# Shaping a minibinder against a bacterial CYTH domain

The target is a bacterial CYTH domain-containing protein, and the sequence here may be just one domain of it. The binding site consists mostly of loops, with parts of strands and a helix, and mixes hydrophobic and charged side chains.

Target sequence: MEIEKKFTIKTLPDKLEQYNKKKIEQGYLSTNPIVRIRKSNEDYILTYKSKFGLPEQAGKDLCVNNEVELPLTKEAYEHLREKVDNNLIRKTRYLIPLESNLTAELDIFEGRLKGLFFAEVEFTDEESAKDFNKPDWFDEDVSADKRYGNSYLSKIESLDELR

The minibinder has 93 residues and meets this site with its third and fourth helices.

Starting design: MKELIRVISKVESVKGRYKNPDAKKYAQLAIDAGEKHKAAVGNLGEMQSQIIKVNMVMIDLIEFKKTNPEAAELFKIGEELLRAMHDLKRASQ

Predicted starting complex, target first:
């Protein structure tokens, strides 16, 4: 089960080069439920995400999903890539340590989505998510805003639709 | 609003010293976006568009700042600019 929050960004952290990063390409075979393929550096991943069978969520700013990840071969990824709905997403993800052993996953989008930043934080349980104190460089909690979901972002042609 | 005006002026000041044509170009793009953002108070969609334009400058500066000290300086001021733009947008909601 995945518990996460998503935030827009006031400012980029200094010295991004000091953090581990992942080059990500992804696309969607389905957006409800989410069936996603992703290339993350040299790792190829199939992801299923849904809210099916989960209890009603506490608060609107918390995102909780069933999530299953399965490995793909490179060849399988390339085959499925030709079958995605909508647009591929390309982004660079920086892994930035936060307090309480948390990590900010800062996504810097590329191509048609250039100019979009946001960060995700994954939590082990709902209580740690509720207790989370965002760092100063985070802006608005957009966890409940579907326009900041990658599945929605795959469907838009430019950031003008995100206004 | 005072902070955004201050930071736009800061970008104009450093641009005046810059010798690298790309650093000057990025500084001017940031100034233009900051000014339009200031003029767009009351129009959240337009304010967001100007933030996106500064974001695009910052993305290009991520690599450029590694080899150019003017770009590194501009990146730090761009962080101040984005913060001021976000704060003004929040205050306008």
């Amino acid at each position: 089960m995945e518990i996460e929050k998503k935030f827009t960004i006031k400012t980029l952290p200094d010295k991004l080069e000091q953090y581990n990063k992942k080059k990500i390409e992804q696309g969607y075979l389905s957006t409800n439920p989410i069936v996603r393929i992703r290339k993350s550096n040299e790792d190829y991943i199939l992801t299923y995400k849904s809210k099916f069978g989960l209890p009603e969520q506490a608060g609107k700013d918390l995102c909780v999903n069933n999530e299953v990840e399965l490995p793909l071969t490179k060849e399988a990824y390339e085959h499925l890539r030709e079958k995605v709905d909508n647009n591929l997403i390309r982004k660079t993800r920086y892994l930035i340590p936060l307090e309480s052993n948390l990590t900010a996953e800062l996504d810097i989008f590329e191509g048609r989505l250039k100019g979009l930043f946001f960060a995700e934080v994954e939590f082990t349980d709902e209580e740690s998510a509720k207790d989370f104190n965002k760092p100063d460089w985070f802006d608005e909690d957009v966890s409940a805003d579907k326009r900041y979901g990658n599945s929605y972002l795959s469907k838009i042609e430019s950031l003008d639709e995100l206004r | 609003m005072k902070e955004l005006i201050r930071v736009i002026s800061k970008v104009e000041s450093v641009k005046g010293r810059y010798k690298n044509p790309d650093a000057k170009k990025y500084a001017q793009l940031a100034i233009d976006a900051g000014e339009k953002h200031k003029a767009a108070v009351g129009n959240l969609g337009e304010m967001q568009s100007q933030i996106i334009k500064v974001n695009m400058v910052m993305i290009d500066l991520i690599e450029f700042k590694k080899t150019n000290p003017e770009a590194a300086e501009l990146f730090k001021i761009g962080e101040e600019l984005l913060r001021a733009m976000h704060d003004l947008k929040r205050a306008s909601q």

All structures and outcomes here come from computation, not from binding measurements. Each mutant is built on the best design so far and compared with it, and substitutions are always in the binder.

## 1. Ile52→Phe

Q: Ile52, on helix 3, rests against the target's Gly115 and Leu159. What does an aromatic ring do here?

A: It is predicted to boost binding, and Phe52 is carried forward. The ring keeps target Leu159 and trades Gly115 for Leu162, while binder Ser49 settles against target Arg163. The larger side chain probably spans the leucines better.

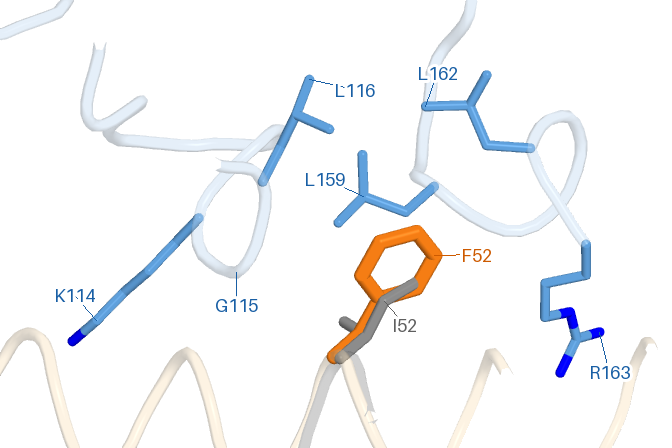
Ile52→Phe near target Leu159 and Leu162, with the old side chain gray, the new one orange and target residues blue. In every panel, a dashed line is a polar contact in that particular model; some don't hold up in repeat predictions, and the text doesn't count them.

## 2. Arg83→Leu

Q: Arg83, on helix 4, lies against target Thr11. How does leucine compare?

A: Predicted binding is essentially unchanged, so Arg83 stays. Leu83 touches target Lys10 as well as Thr11, but binder Asp87 loses its salt bridge to Lys10. Gain and loss may cancel.

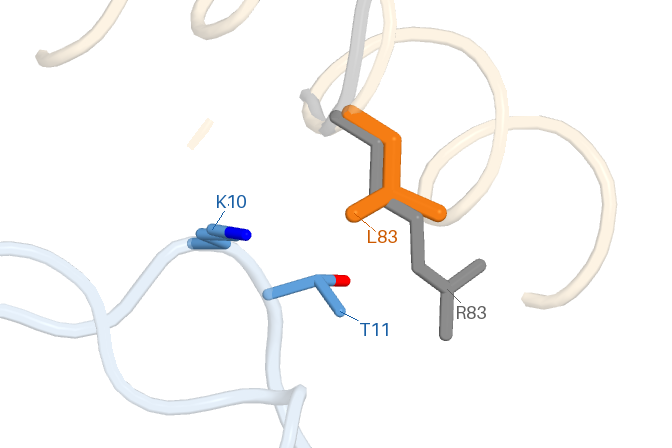
Arg83→Leu beside target Lys10 and Thr11.

## 3. Glu46→Tyr/Glu79→Tyr

Q: Glu46 grazes target Arg163, and Glu79 sits near the similarly charged target Asp14. What if both become tyrosine?

A: The pair is computed to be highly unfavorable and is dropped. Tyr46 finds no lasting partner, Tyr79 meets target Thr11, and binder Phe52 slips off target Leu162. Neither substitution can be blamed individually.

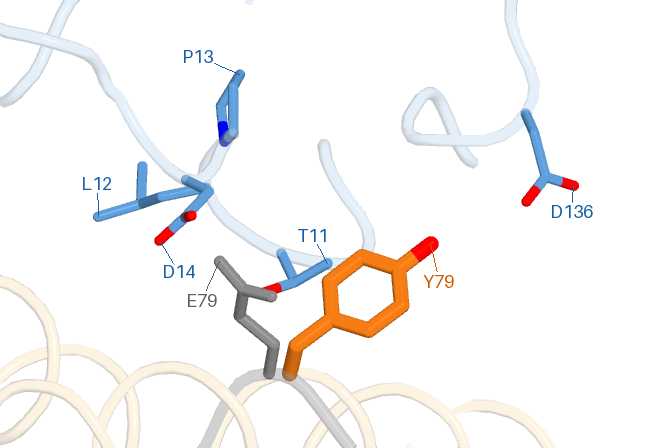
Glu79→Tyr near target Thr11, Leu12 and Asp14.

## 4. Ile62→Phe

Q: Ile62, on helix 3, contacts target Leu16. How does phenylalanine fare here?

A: This mutant is expected to be a far weaker binder, and no reliable complex emerges. The space beside target Leu16 may be too tight for a ring.

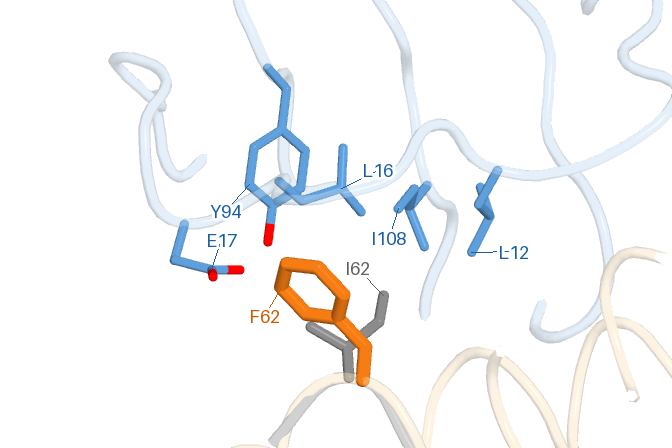
Ile62→Phe overlaid on the earlier pose, near target Leu12, Leu16 and Tyr94.

## 5. Asp60→Leu/Phe75→Asp

Q: Asp60 forms a salt bridge with target Lys114, and Phe75 leans on target Leu12. What happens when one loses a charge and the other gains one?

A: Together they are predicted to diminish binding sharply, leaving the binder's placement uncertain. Losing the salt bridge, setting a charge against leucine, or both could be responsible.

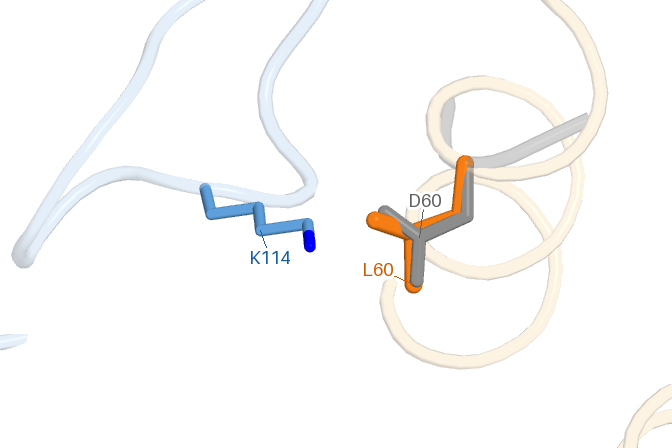
Asp60→Leu overlaid on the earlier pose, beside target Lys114.

## 6. Phe52→Val

Q: Phe52 covers the target's Leu159 and Leu162. What does a smaller hydrophobic residue do?

A: Valine is predicted to be severely damaging, with no dependable bound arrangement. It may be too short to reach across the leucines.

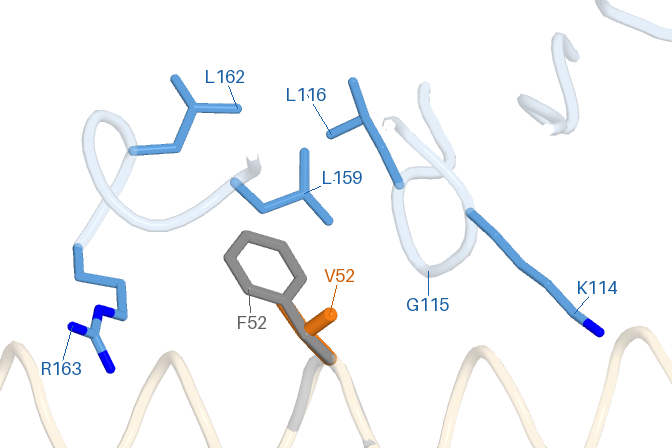
Phe52→Val overlaid on the earlier pose, near target Leu159 and Leu162.

## 7. Gly45→Tyr

Q: Gly45, on helix 3, only brushes target Arg163. What comes of adding a large side chain?

A: The computed effect is strongly unfavorable, and the binder cannot be placed with confidence. Glycine perhaps lets the target's C-terminus approach more closely than tyrosine allows.

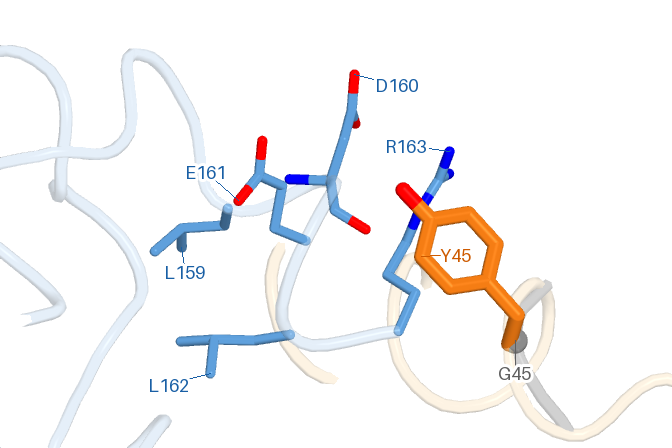
Gly45→Tyr overlaid on the earlier pose, near target Asp160 and Arg163.

## 8. Phe52→Arg

Q: How does long, charged arginine compare with Phe52 against target Leu159 and Leu162?

A: A much weaker binder is expected, and the model settles on no convincing complex. A flexible, charged side chain is probably a poor match for this hydrophobic patch.

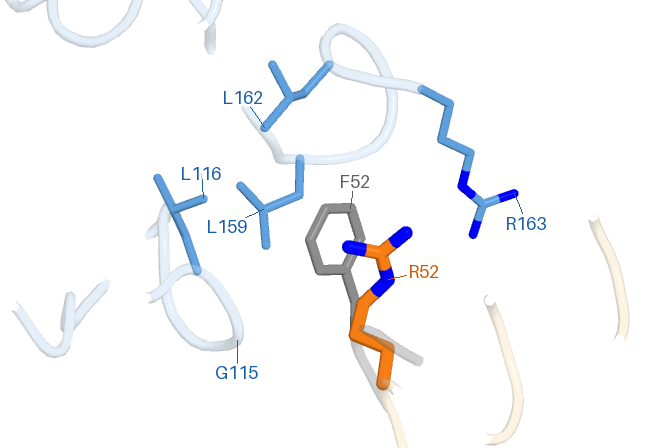
Phe52→Arg near target Leu159, Leu162 and Arg163.

## 9. Asn55→Trp

Q: Asn55, on helix 3, hydrogen-bonds to the backbone of target Gly115 and nestles against that residue and Phe117. What does tryptophan bring?

A: It is predicted to diminish binding greatly, and its contacts cannot be reliably modelled. The bulky ring likely crowds the site and forfeits the hydrogen bond.

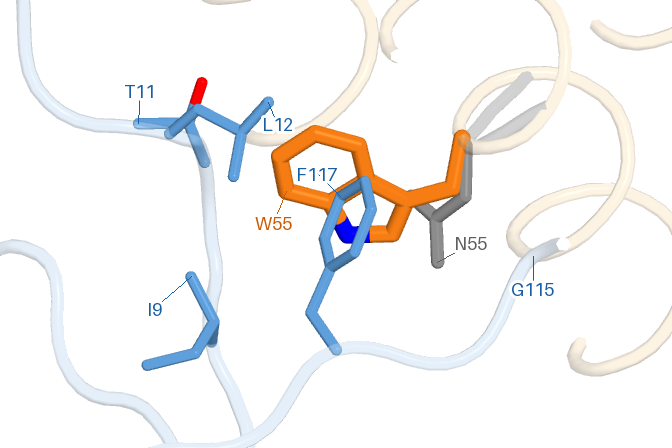
Asn55→Trp overlaid on the earlier pose, near target Gly115 and Phe117.

## 10. Lys65→Glu

Q: Lys65, on helix 3, makes a salt bridge with target Glu17. What follows from reversing its charge?

A: The reversal is predicted to be very damaging, with no trustworthy pose. Attraction presumably turns into repulsion.

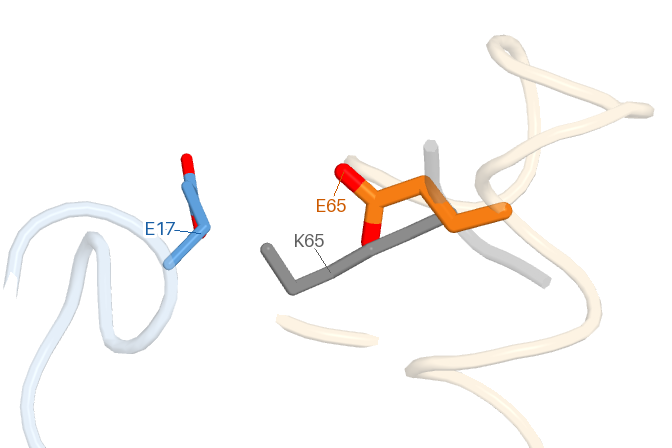
Lys65→Glu overlaid on the earlier pose, beside target Glu17.

## 11. Glu79→Leu

Q: Glu79, on helix 4, lies close to target Asp14. What if it becomes leucine?

A: The substitution is computed to be favorable and joins Phe52 in the best design so far. Leu79 lies against target Leu12 and Asp14, with a backbone hydrogen bond to Thr11. Relief of charge repulsion and closer packing may both contribute.

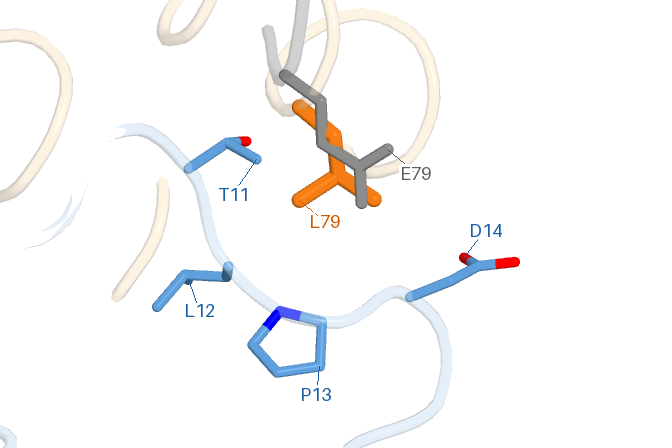
Glu79→Leu near target Thr11, Leu12 and Asp14.

## 12. Phe52→Tyr/Leu79→Asn

Q: Phe52 contacts target Leu159 and Leu162, while Leu79 meets target Thr11, Leu12 and Asp14. How do more polar replacements fare?

A: This mutant is expected to be a stronger binder, and both substitutions are kept. Tyr52 retains the leucine contacts and hydrogen-bonds to the backbone of target Leu162. Asn79 touches target Thr11 and Leu12, bonding to the latter's backbone, and binder Lys65 and Phe75 gain contacts with target Asp14. The new hydrogen bonds plausibly help, though neither substitution can be credited alone.

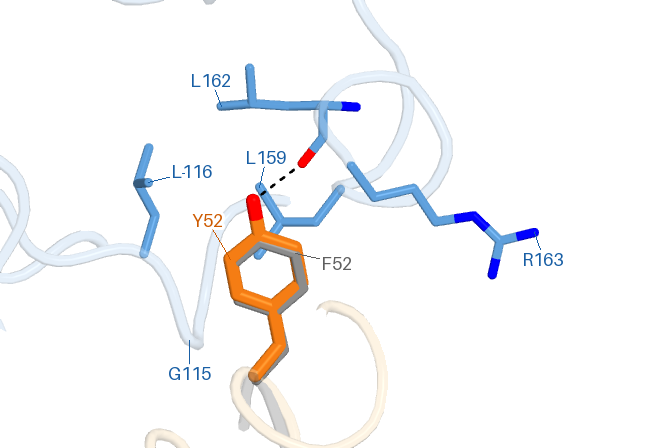
Phe52→Tyr near target Leu159 and Leu162.

## 13. Arg90→Lys

Q: Arg90, on helix 4, forms a salt bridge with target Asp139. How does another positive residue compare?

A: Lysine is predicted to be tolerated without benefit, so Arg90 remains. Lys90 holds no stable contact with the target, suggesting that the bridge contributes little.

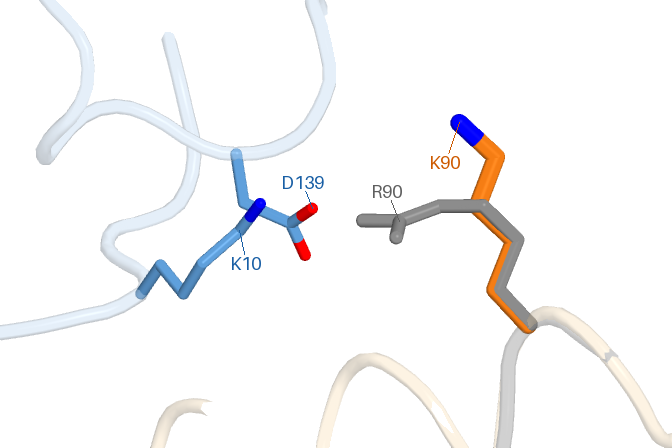
Arg90→Lys near target Lys10 and Asp139.

## 14. Asp87→Gln

Q: Asp87, on helix 4, now makes only glancing contact with target Lys10. What does uncharged glutamine change?

A: The computed effect is neutral, and Asp87 is retained. Gln87 has no persistent partner, and binder Arg83 and His86 lose contacts with target Lys10 and Ile9, respectively. This edge of the interface seems forgiving.

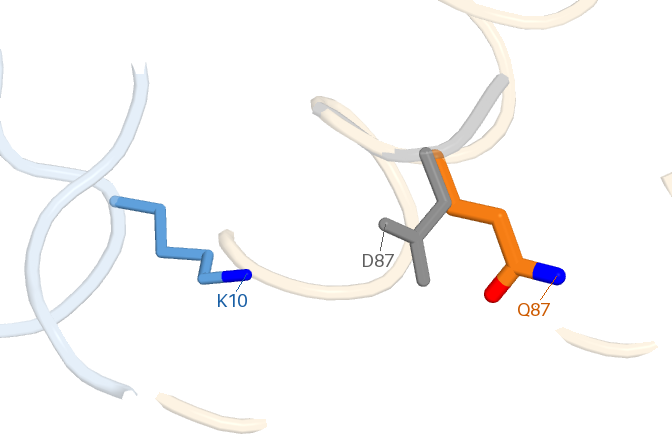
Asp87→Gln beside target Lys10.

## 15. Arg90→Asp

Q: Arg90 pairs with target Asp139. What happens with a negative charge in its place?

A: Binding is predicted to stay about level, and the substitution is not kept. Asp90 sits near target Asp139 despite their like charges. Surrounding water may soften the repulsion.

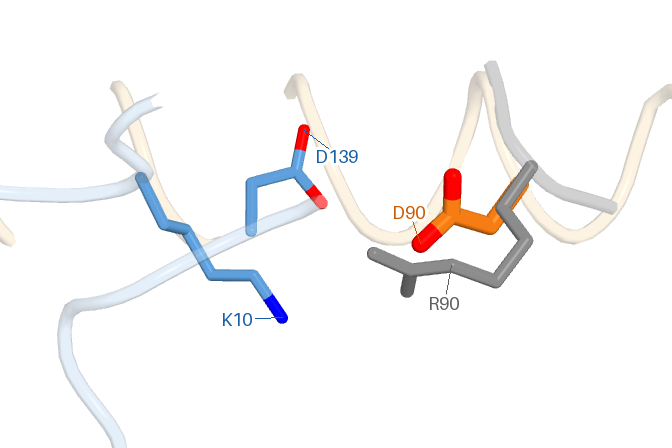
Arg90→Asp near target Lys10 and Asp139.

## 16. Ile59→Glu/His86→Glu

Q: Ile59 sits among target Ile108, Lys114 and Phe117. His86 touches target Lys10 and hydrogen-bonds to Asp139 and the Ile9 backbone. What if both become glutamate?

A: The combination is computed to be deeply unfavorable, yielding no credible complex. Glu59 would probably bury a charge, and Glu86 might repel target Asp139, but their effects cannot be separated.

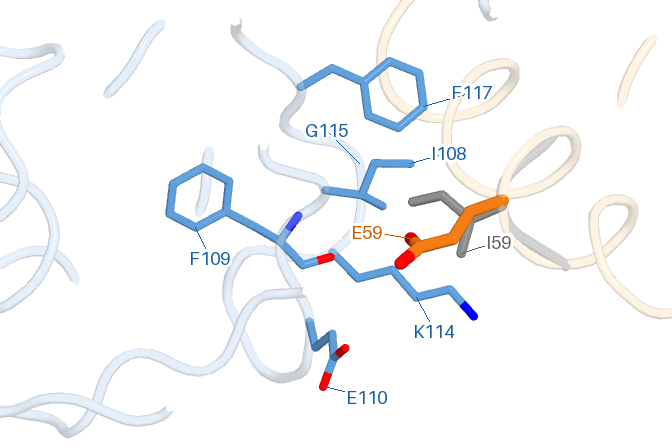
Ile59→Glu overlaid on the earlier pose, near target Ile108, Lys114 and Phe117.

## 17. Tyr52→Asn

Q: Tyr52 lies across target Leu159 and Leu162 and bonds to the latter's backbone. How does a smaller polar residue do?

A: Asparagine is predicted to diminish binding, so Tyr52 stays. Asn52 keeps only target Leu159, and losing Leu162 is the likely cost. The contacts do not explain why this drop is milder than valine's, which occurs in a different background.

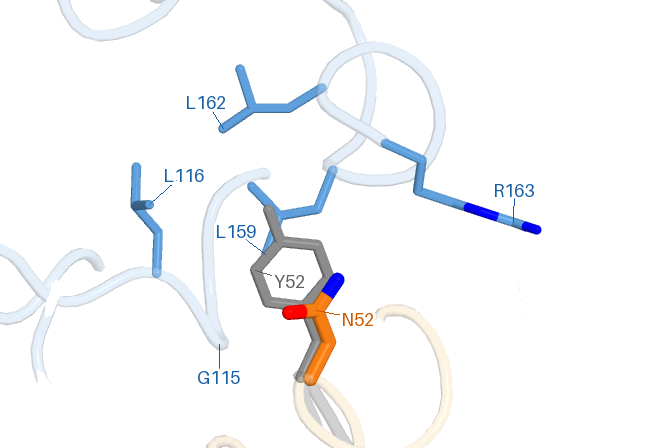
Tyr52→Asn near target Leu159 and Leu162.

## What this target wants from a binder

The best design overall is mutant 12, which differs from the start by Ile52→Tyr/Glu79→Asn. It is expected to be a far stronger binder than the starting design, and its interface is modelled with confidence.

Final design: MKELIRVISKVESVKGRYKNPDAKKYAQLAIDAGEKHKAAVGNLGEMQSQIYKVNMVMIDLIEFKKTNPEAAELFKIGNELLRAMHDLKRASQ

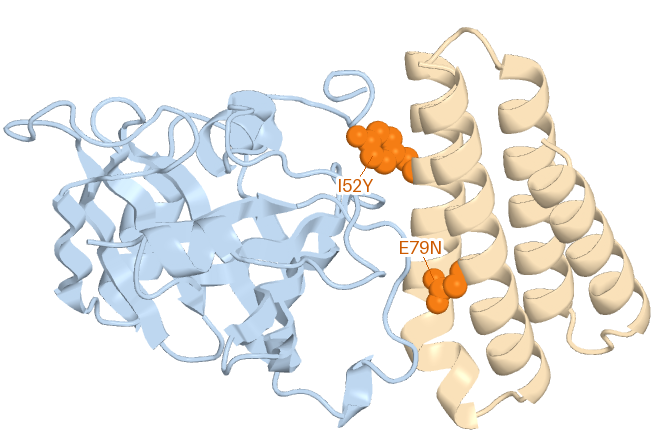
The final complex, with the target pale blue, the binder pale orange and side chains that differ from the start as orange spheres.

The predictions favor an aromatic residue at binder position 52, spanning target Leu159 and Leu162, and an uncharged, medium-sized residue at 79, beside the target loop from Thr11 to Asp14. The best pairing tried is tyrosine with asparagine, each hydrogen-bonding to the target's backbone.

Along binder helix 3, they favor keeping tiny Gly45, hydrogen-bonding Asn55, aliphatic Ile62 and positive Lys65. Hydrophobic Ile59 and Phe75, acidic Glu46 and Asp60, and hydrogen-bonding His86 also look worth preserving, though that evidence comes only from paired substitutions. Binder positions 83, 87 and 90 accept the replacements tried.

The predictions argue against added bulk at binder positions 45, 55 and 62, a small or positively charged residue at 52, and negative charge at 65 or 79, where the target presents acidic side chains of its own.